Student: How does the starting design sit on its target, this ester cyclase from a Deltaproteobacteria bacterium?

Target: MPADNKALVRRSIEFVNEHKRLPLELYAATYVYHLPSSSNVLDLARVIEIDAMFHAAFPDLHFTLEDIVAEGDKVAYRYTVRGTHMGDFMGLAATGKQILVTGTLTTRIADGKFQEDWENIDMLGLMQQLGVIPQLAQVAS

Starting nanobody: EVQLVESGGGLVQAGESLRLSCAASGSIDNPFEVGWYRQPPGKQREGVAAIFGGSIINYAESVKGRFAISKANAKNTVYLQMNSLRPEDTAVYYCKVIVDFRVYWGQGTQVTVSS

Computed backbone of the complex, before any changes:
């Protein structure tokens, strides 16, 4: 049911915010994850590793659900994520800077479990806020 | 799994040019970052040039206009063209790739610029 699938997503977000880890019992053994820029599909073990990397780099990482829709076996949602850069992040030592970025995720749910995810997160904005990529030039006053 | 091997370093005089190459053993198609970093004697490793998301190029201020980064997808290779070299460019140069949220580093190649 679409309403049940939305509730599963909300429960997952609440769990991650509280426990700083994925609610693994909600994931299918055959779970796959699609990156927007990669031909590779990641399995659950890789996603667990990536999630751990983000939480180690941003111990206060917090997701806010902004909008959520469902149809059939899919749920799509927009989120905002914030945190403070307090650990190594893909080779960048802690900067102490705060981040606020947005993302979208579409998930396919079957048998009460996440089966397949497509996620886009504003990595450009993230790296700009951490000072790795120059921000757009300011308009001269 | 990706392994990176840098080549093209050496001893040169100020004003000369070098081209560094970084050959990858695994696919580096659609990486989040391909880049060149360097570690000068007695200093920490610092960014030199990087391509983010395949199209956004960033250079350290000290190398702008002198260095050029490029990627040859068909050869699975990242290049750094270094022109108008200066003694302060002396360092071990490292290739870095981020793909699928994993960070890969090469072993480094020494560049020494004498005055």
């Amino acid at each position: 049911m679409p309403a049940d699938n939305k509730a599963l997503v909300r429960r997952s977000i609440e769990f991650v915010n509280e426990h700083k880890r994925l609610p693994l019992e909600l994931y299918a053994a055959t779970y796959v994850y699609h990156l927007p820029s990669s031909s590779n599909v990641l399995d659950l073990a890789r996603v667990i590793e990536i999630d751990a990397m983000f939480h180690a780099a941003f111990p206060d990482l917090h997701f806010t659900l902004e909008d959520i829709v469902a149809e059939g076996d899919k749920v799509a949602y927009r989120y905002t994520v914030r945190g403070t850069h307090m650990g190594d992040f893909m080779g960048l030592a802690a900067t102490g800077k705060q981040i606020l970025v947005t993302g979208t995720l579409t998930t396919r749910i079957a048998d009460g479990k996440f089966q397949e995810d497509w996620e886009n997160i504003d990595m450009l904005g993230l790296m700009q806020q951490l000072g790795v990529i120059p921000q757009l030039a300011q308009v001269a006053s | 799994e990706v392994q990176l091997v840098e080549s093209g370093g050496g001893l040169v005089q100020a004003g000369e040019s070098l081209r560094l190459s970084c050959a990858a053993s695994g696919s580096i198609d659609n990486p989040f970052e391909v880049g060149w970093y360097r570690q000068p004697p007695g200093k920490q490793r610092e960014g030199v040039a990087a391509i983010f998301g395949g199209s956004i190029i960033n250079y350290a201020e000290s190398v702008k206009g002198r260095f050029a980064i490029s990627k040859a997808n068909a050869k699975n290779t990242v290049y750094l063209q270094m022109n108008s070299l200066r003694p302060e460019d002396t360092a071990v140069y490292y290739c870095k790739v981020i793909v699928d949220f994993r960070v890969y580093w090469g072993q480094g190649t020494q560049v020494t610029v004498s005055s």

Tutor: Numbering is sequential along each chain, without an antibody scheme. The nanobody's CDR3 sets F101 against the target's L35, I50 and F54, and R102 forms a salt bridge with target E49. F32 in CDR1 meets the target's M90, M123 and M127, while CDR2 lies along target residues V132 to P134. All structures and outcomes here are computed, not measured.

Student: The first step changes the nanobody by S55G/N58S/V99I. N58 hydrogen-bonds to the target's V132 backbone and touches P134; S55 and V99 have no lasting contact. What happens?

Tutor: The step is computed to be unfavorable, so the start remains the running best. The binder repositions, and S58 bonds to the target's P134 backbone instead. Losing the original bond may matter, but the other changes could also alter the loops.

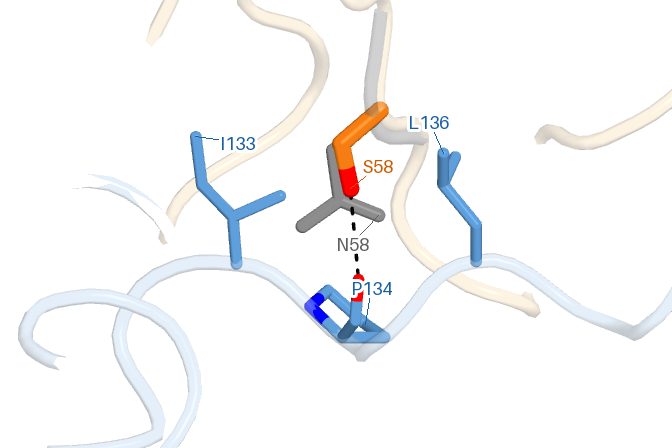
N58S near target I133, P134 and L136, with the old side chain gray, the new one orange and target residues blue. These views use one predicted model apiece and draw its polar contacts as dashes; a bond that most other predictions lack is treated as absent in the text.

Student: What about I56L/D100L? I56 touches the target's L124 and I133. D100 touches target L35 and hydrogen-bonds to N40 and, through its own backbone, to R46.

Tutor: That is computed to be about neutral, and the start stays. L56 keeps only I133. L100 loses the N40 bond but retains L35 and the backbone bond, suggesting that the carboxylate is dispensable here.

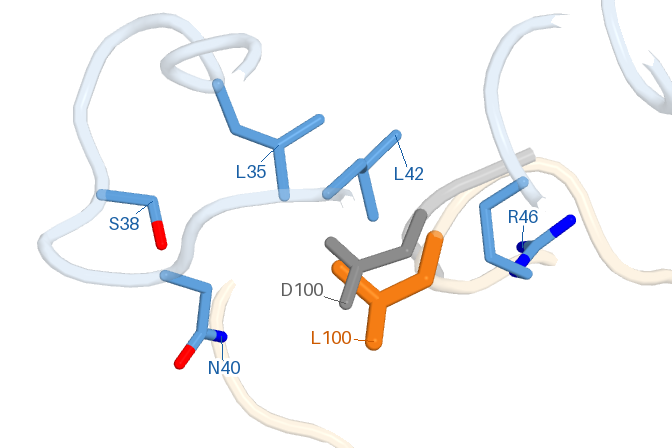
D100L beside target L35, N40 and R46.

Student: And I98T/F101L/R102G? I98 rests on the target's M90, F101 on L35, I50 and F54, and R102 lies against R46 while pairing with E49.

Tutor: It is computed to be strongly unfavorable, with no reliable placement of the binder. Shrinking these CDR3 side chains together probably removes too much hydrophobic surface, along with the salt bridge.

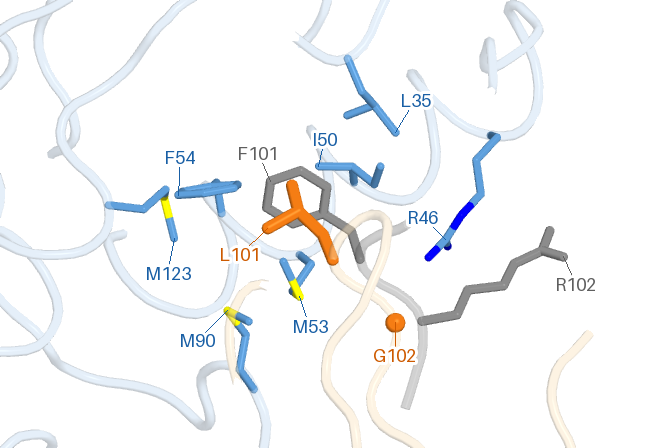
F101L and R102G with target L35, R46, I50, F54 and M90.

Student: Take G53F/S55G/R102Q. Neither CDR2 residue has a steady contact, and R102 sits near the target's positive R46 as well as negative E49.

Tutor: The computed result is unfavorable. F53 and G55 find no partner. Q102 still touches target R46, but the salt bridge goes, as does D100's backbone bond. The attraction to E49 may outweigh the repulsion from R46.

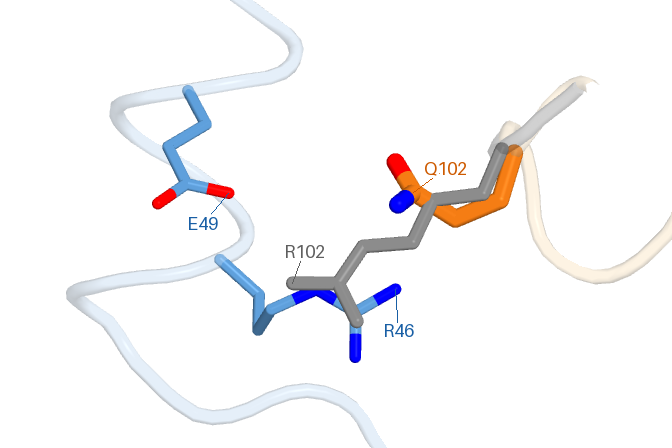
R102Q beside target R46 and E49.

Student: How does N30S/F32Y/N58L fare? N30 touches the target's S37 and bonds to its backbone, F32 meets the methionines, and N58 bonds to V132.

Tutor: It is computed to be unfavorable. S30 only grazes target S37, Y32 keeps just M123, and L58 leans on I133 and P134. The binder shifts, losing D100's hydrogen bonds and R102's salt bridge. Tyrosine's hydroxyl may suit the methionine patch poorly, though this step cannot isolate that.

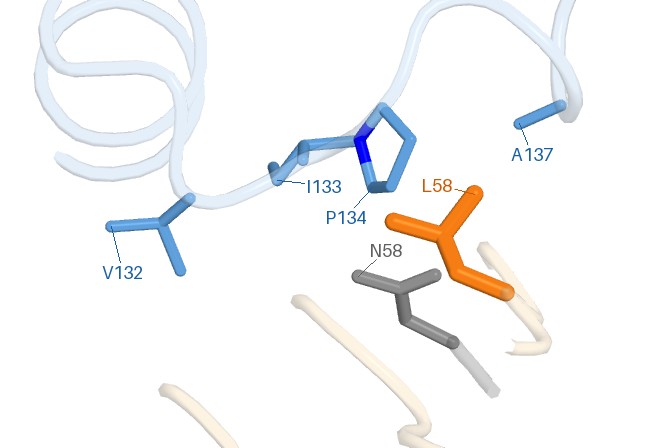
N58L near target V132, I133 and P134.

Student: Suppose we take F101V/R102N, replacing the ring against the target's L35, I50 and F54 and the partner of E49.

Tutor: The pair is computed to be unfavorable. V101 reaches only I50, and N102 hydrogen-bonds to target R46 without a salt bridge. N30's bond to S37 and D100's to R46 also vanish. Valine is probably too short to span this hydrophobic patch.

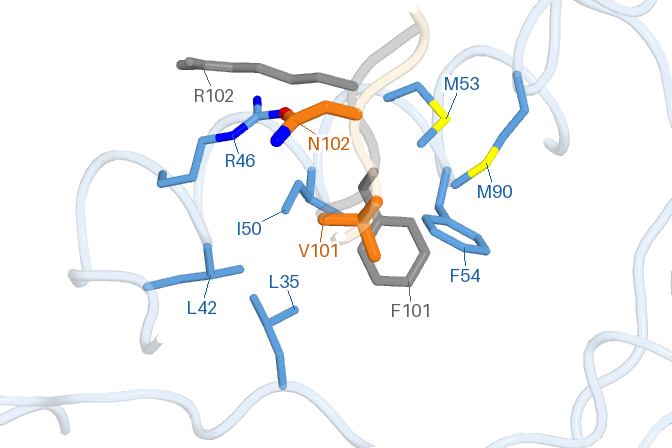
F101V and R102N among target L35, R46, I50 and F54.

Student: What of F52W/G53E? F52 touches the target's V132 and I133, while G53 has no regular partner.

Tutor: This step is computed to be favorable and becomes the running best. W52 keeps those contacts and adds target M127, while E53 and F32 both reach L124. The broader indole plausibly covers more hydrophobic surface, but either change could supply the gain.

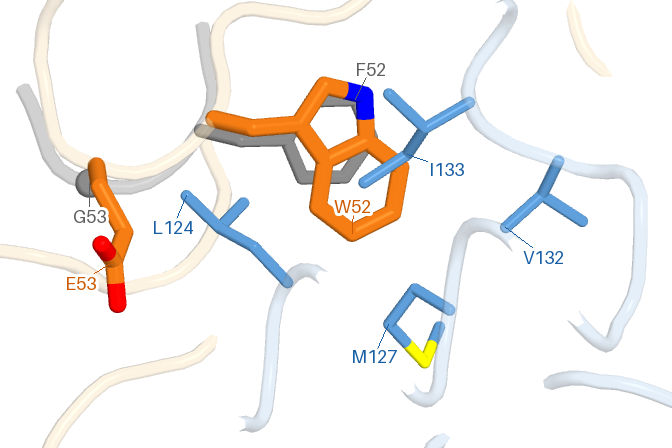
F52W and G53E with target L124, M127, V132 and I133.

Student: On that design, consider F32Y/W52L. F32 now touches the target's M90, M123, L124 and M127, and W52 covers M127, V132 and I133.

Tutor: It is computed to be unfavorable. Y32 retains M123 and M127, and L52 meets L124 and I133. As the binder resettles, E33 reaches target I133 and I98 reaches M127, K96 switches its bond from M90 to V132, and N58 loses its contacts. The original rings seem to fit this surface better.

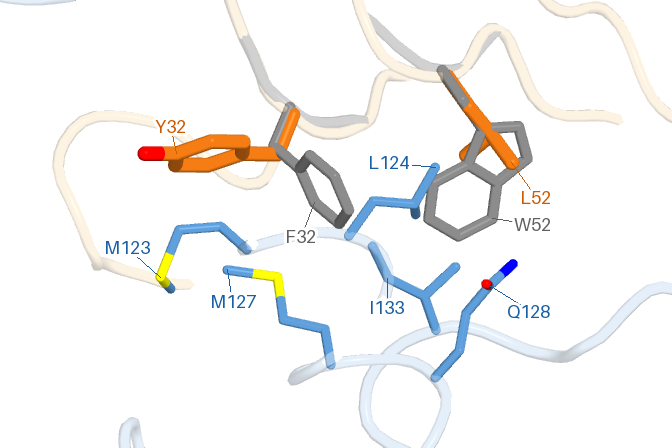
W52L and F32Y near target M123, L124, M127 and I133, with the old binder overlaid on the new pose.

Student: And K96F/D100W/V103Y? K96 bonds to the target's M90 backbone, V103 touches M90, and D100's backbone bonds to R46.

Tutor: By computation this is strongly unfavorable, and no dependable binding arrangement emerges. Phenylalanine cannot make lysine's hydrogen bond, and so many new rings may crowd CDR3.

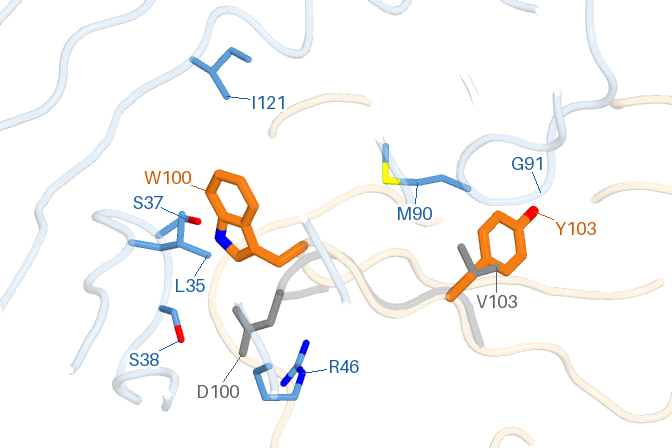
D100W and V103Y overlaid on the earlier pose, near target L35, S37, R46 and M90.

Student: Next is N58K/R102Q. N58 contacts the target's V132 and P134, and R102 contacts R46 and E49.

Tutor: These changes are computed to be unfavorable. K58 lies against target I133 and P134, and Q102 keeps only R46. F32 and K96 both lose target M90. The missing salt bridge is again a plausible contributor.

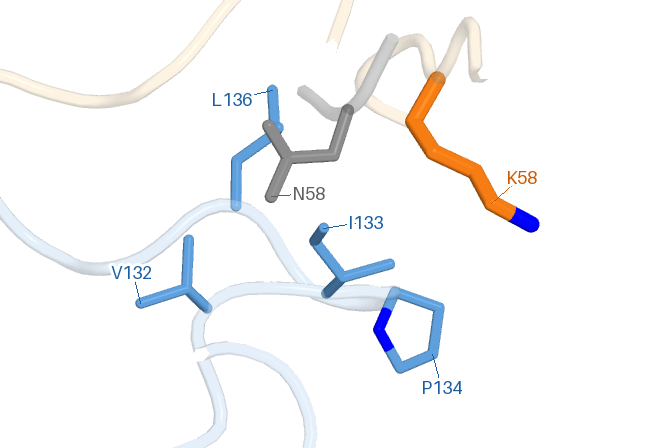
N58K beside target V132, I133 and P134.

Student: How about F32Y/N58Y/R102W, at the residues facing the target's methionines, V132 and E49, respectively?

Tutor: The combination is computed to be unfavorable. In a shifted arrangement, Y32 holds only target M123, Y58 moves to L136, and W102 meets L35, L42 and R46. D100 gains bonds to target S37 and F101 reaches Y33. Those gains apparently cannot offset losing the salt bridge, D100's bond to R46, and the hold of K96 and I98 on M90.

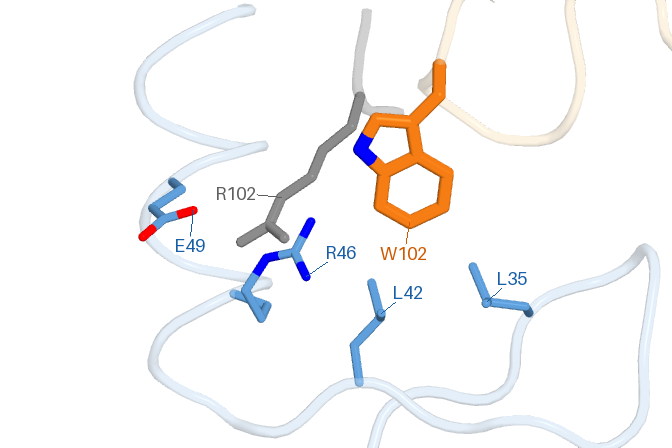
R102W among target L35, L42, R46 and E49.

Student: What does W52A/N58V do? W52 spans the target's M127, V132 and I133, and N58 bonds to V132.

Tutor: Its computed effect is strongly unfavorable. A52 reaches only I133, and V58 touches I133 and P134. The binder moves, F32 loses target L124, and F101 loses a contact it has with M123 in the running best. Removing the indole probably leaves hydrophobic surface uncovered.

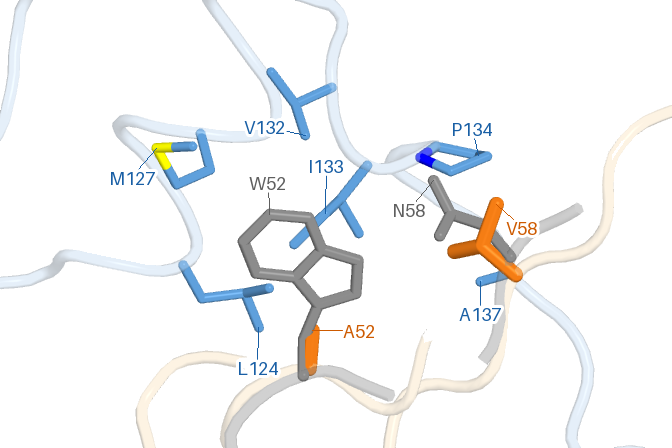
N58V and W52A with target M127, V132, I133 and P134.

Student: Then I98Y/F101L? I98 rests on the target's M90, and F101 on L35, I50, F54 and M123.

Tutor: That is computed to be strongly unfavorable, leaving the binder's position uncertain. Leucine may underfill the space around position 101, or tyrosine may crowd M90; this step cannot tell them apart.

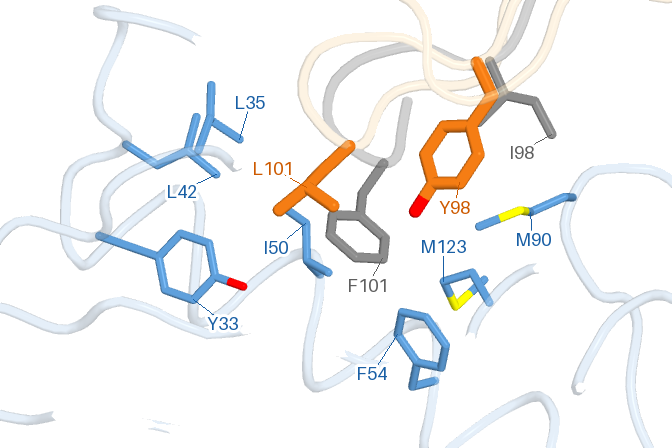
F101L and I98Y near target L35, I50, F54, M90 and M123.

Student: Consider F32V/N58L/R102K, changing the contacts with the target's methionines, V132 and E49.

Tutor: The step is computed to be strongly unfavorable, and no trustworthy pose is predicted. Lysine preserves the charge, but that does not rescue the set. Losing F32's ring is a reasonable suspect, although all the changes alter interface residues.

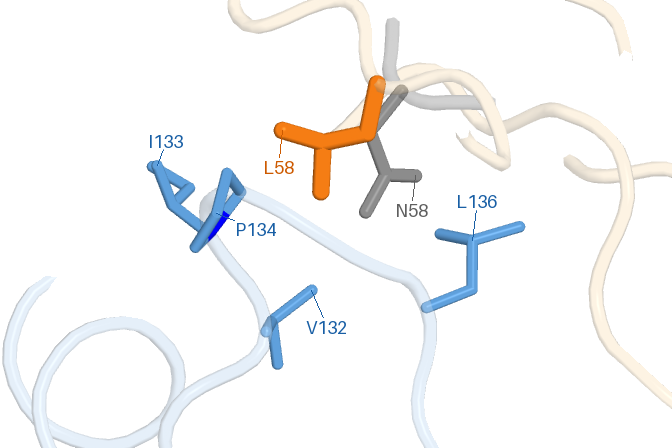
N58L with target V132, I133, P134 and L136.

Student: And P31A/N58T/V99I? P31 and V99 have no consistent target contact, while N58 bonds to the target's V132 and touches P134.

Tutor: This set is computed to be favorable and is carried forward as the running best. T58 rests against target I133 and P134 without the V132 bond, so that bond is evidently not required. A31 and I99 remain off the interface, though they might influence loop shape. The contacts alone don't explain the gain, since other replacements at 58 touch the same residues in unfavorable steps.

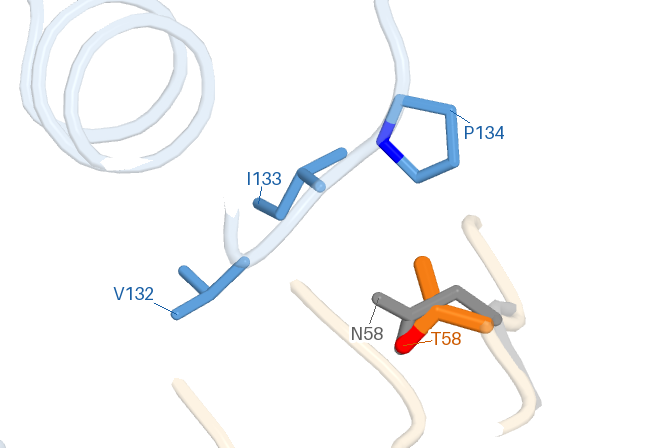
N58T beside target V132, I133 and P134.

Student: From there, what about T58R/D100V? T58 touches the target's I133 and P134; D100 touches L35 and bonds to N40 and R46.

Tutor: The pair is computed to be strongly unfavorable. R58 restores the V132 bond and keeps P134, but loses I133. V100 touches target L35 and L42 and keeps its backbone bond, while the N40 bond goes and F101 loses L35. Since leucine at 100 appears in a neutral step, losing the carboxylate is unlikely to explain everything. Valine's branching near the backbone or arginine's bulk may matter.

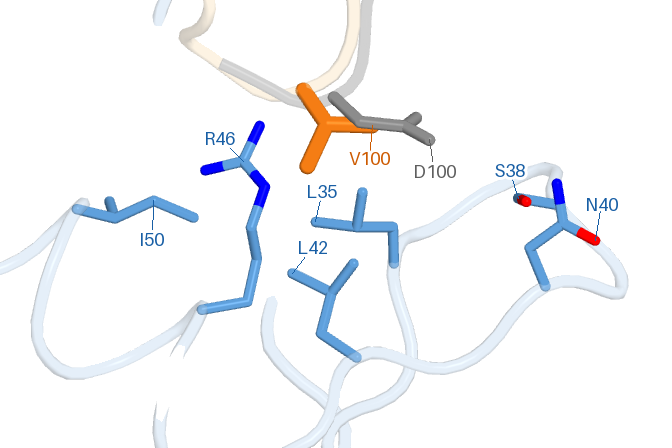
D100V among target L35, N40, L42 and R46.

Student: How does F32W/I56K do? F32 contacts the target's M90, M123, L124 and M127, while I56 now only brushes L124 and I133.

Tutor: It is computed to be strongly unfavorable. W32 retains only M123, and K56 finds no stable partner. The binder is displaced, W52 loses target V132, and F101 loses M123. The indole may be too large here, and lysine's charge may suit its hydrophobic surroundings poorly.

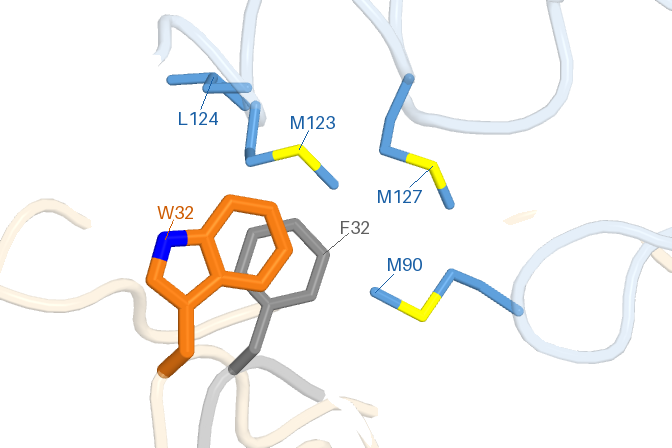
F32W with target M90, M123, L124 and M127.

Student: Which design is best overall?

Tutor: The one carrying P31A/F52W/G53E/N58T/V99I. It is computed to be far more favorable than the start, with moderate confidence in the predicted interface.

Final nanobody: EVQLVESGGGLVQAGESLRLSCAASGSIDNAFEVGWYRQPPGKQREGVAAIWEGSIITYAESVKGRFAISKANAKNTVYLQMNSLRPEDTAVYYCKVIIDFRVYWGQGTQVTVSS

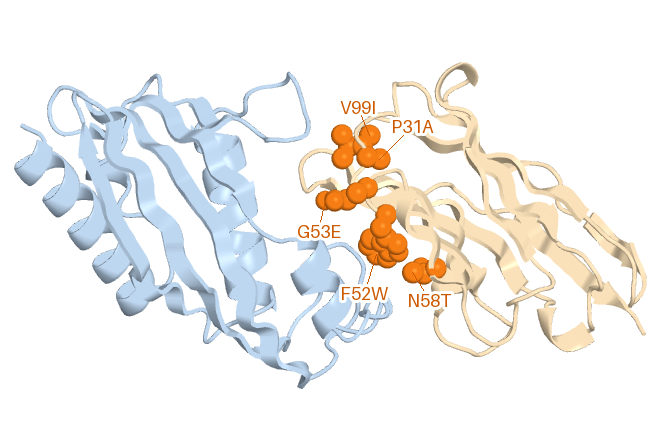
The final complex, with the target pale blue, the binder pale orange and side chains that differ from the start as orange spheres.

Student: So what does this target want from a binder?

Tutor: The predictions favor well-fitted aromatic side chains on its hydrophobic patches. Binder F32 covers the target's M90, M123, L124 and M127; W52 covers M127, V132 and I133; and F101 meets L35, I50, M53, F54 and M123. Compact T58 is accommodated beside target I133 and P134, and aliphatic I98 and V103 flank M90.

Around these, they favor keeping the polar contacts: R102 with target E49, K96 with the M90 backbone, N30 with the S37 backbone, and the backbone of position 100 with R46.

They argue against shrinking the rings at 32, 52 or 101, putting tyrosine or tryptophan at 32, replacing R102, or loading CDR3 with extra aromatics. Every step combines changes, so these preferences for individual positions remain inferences.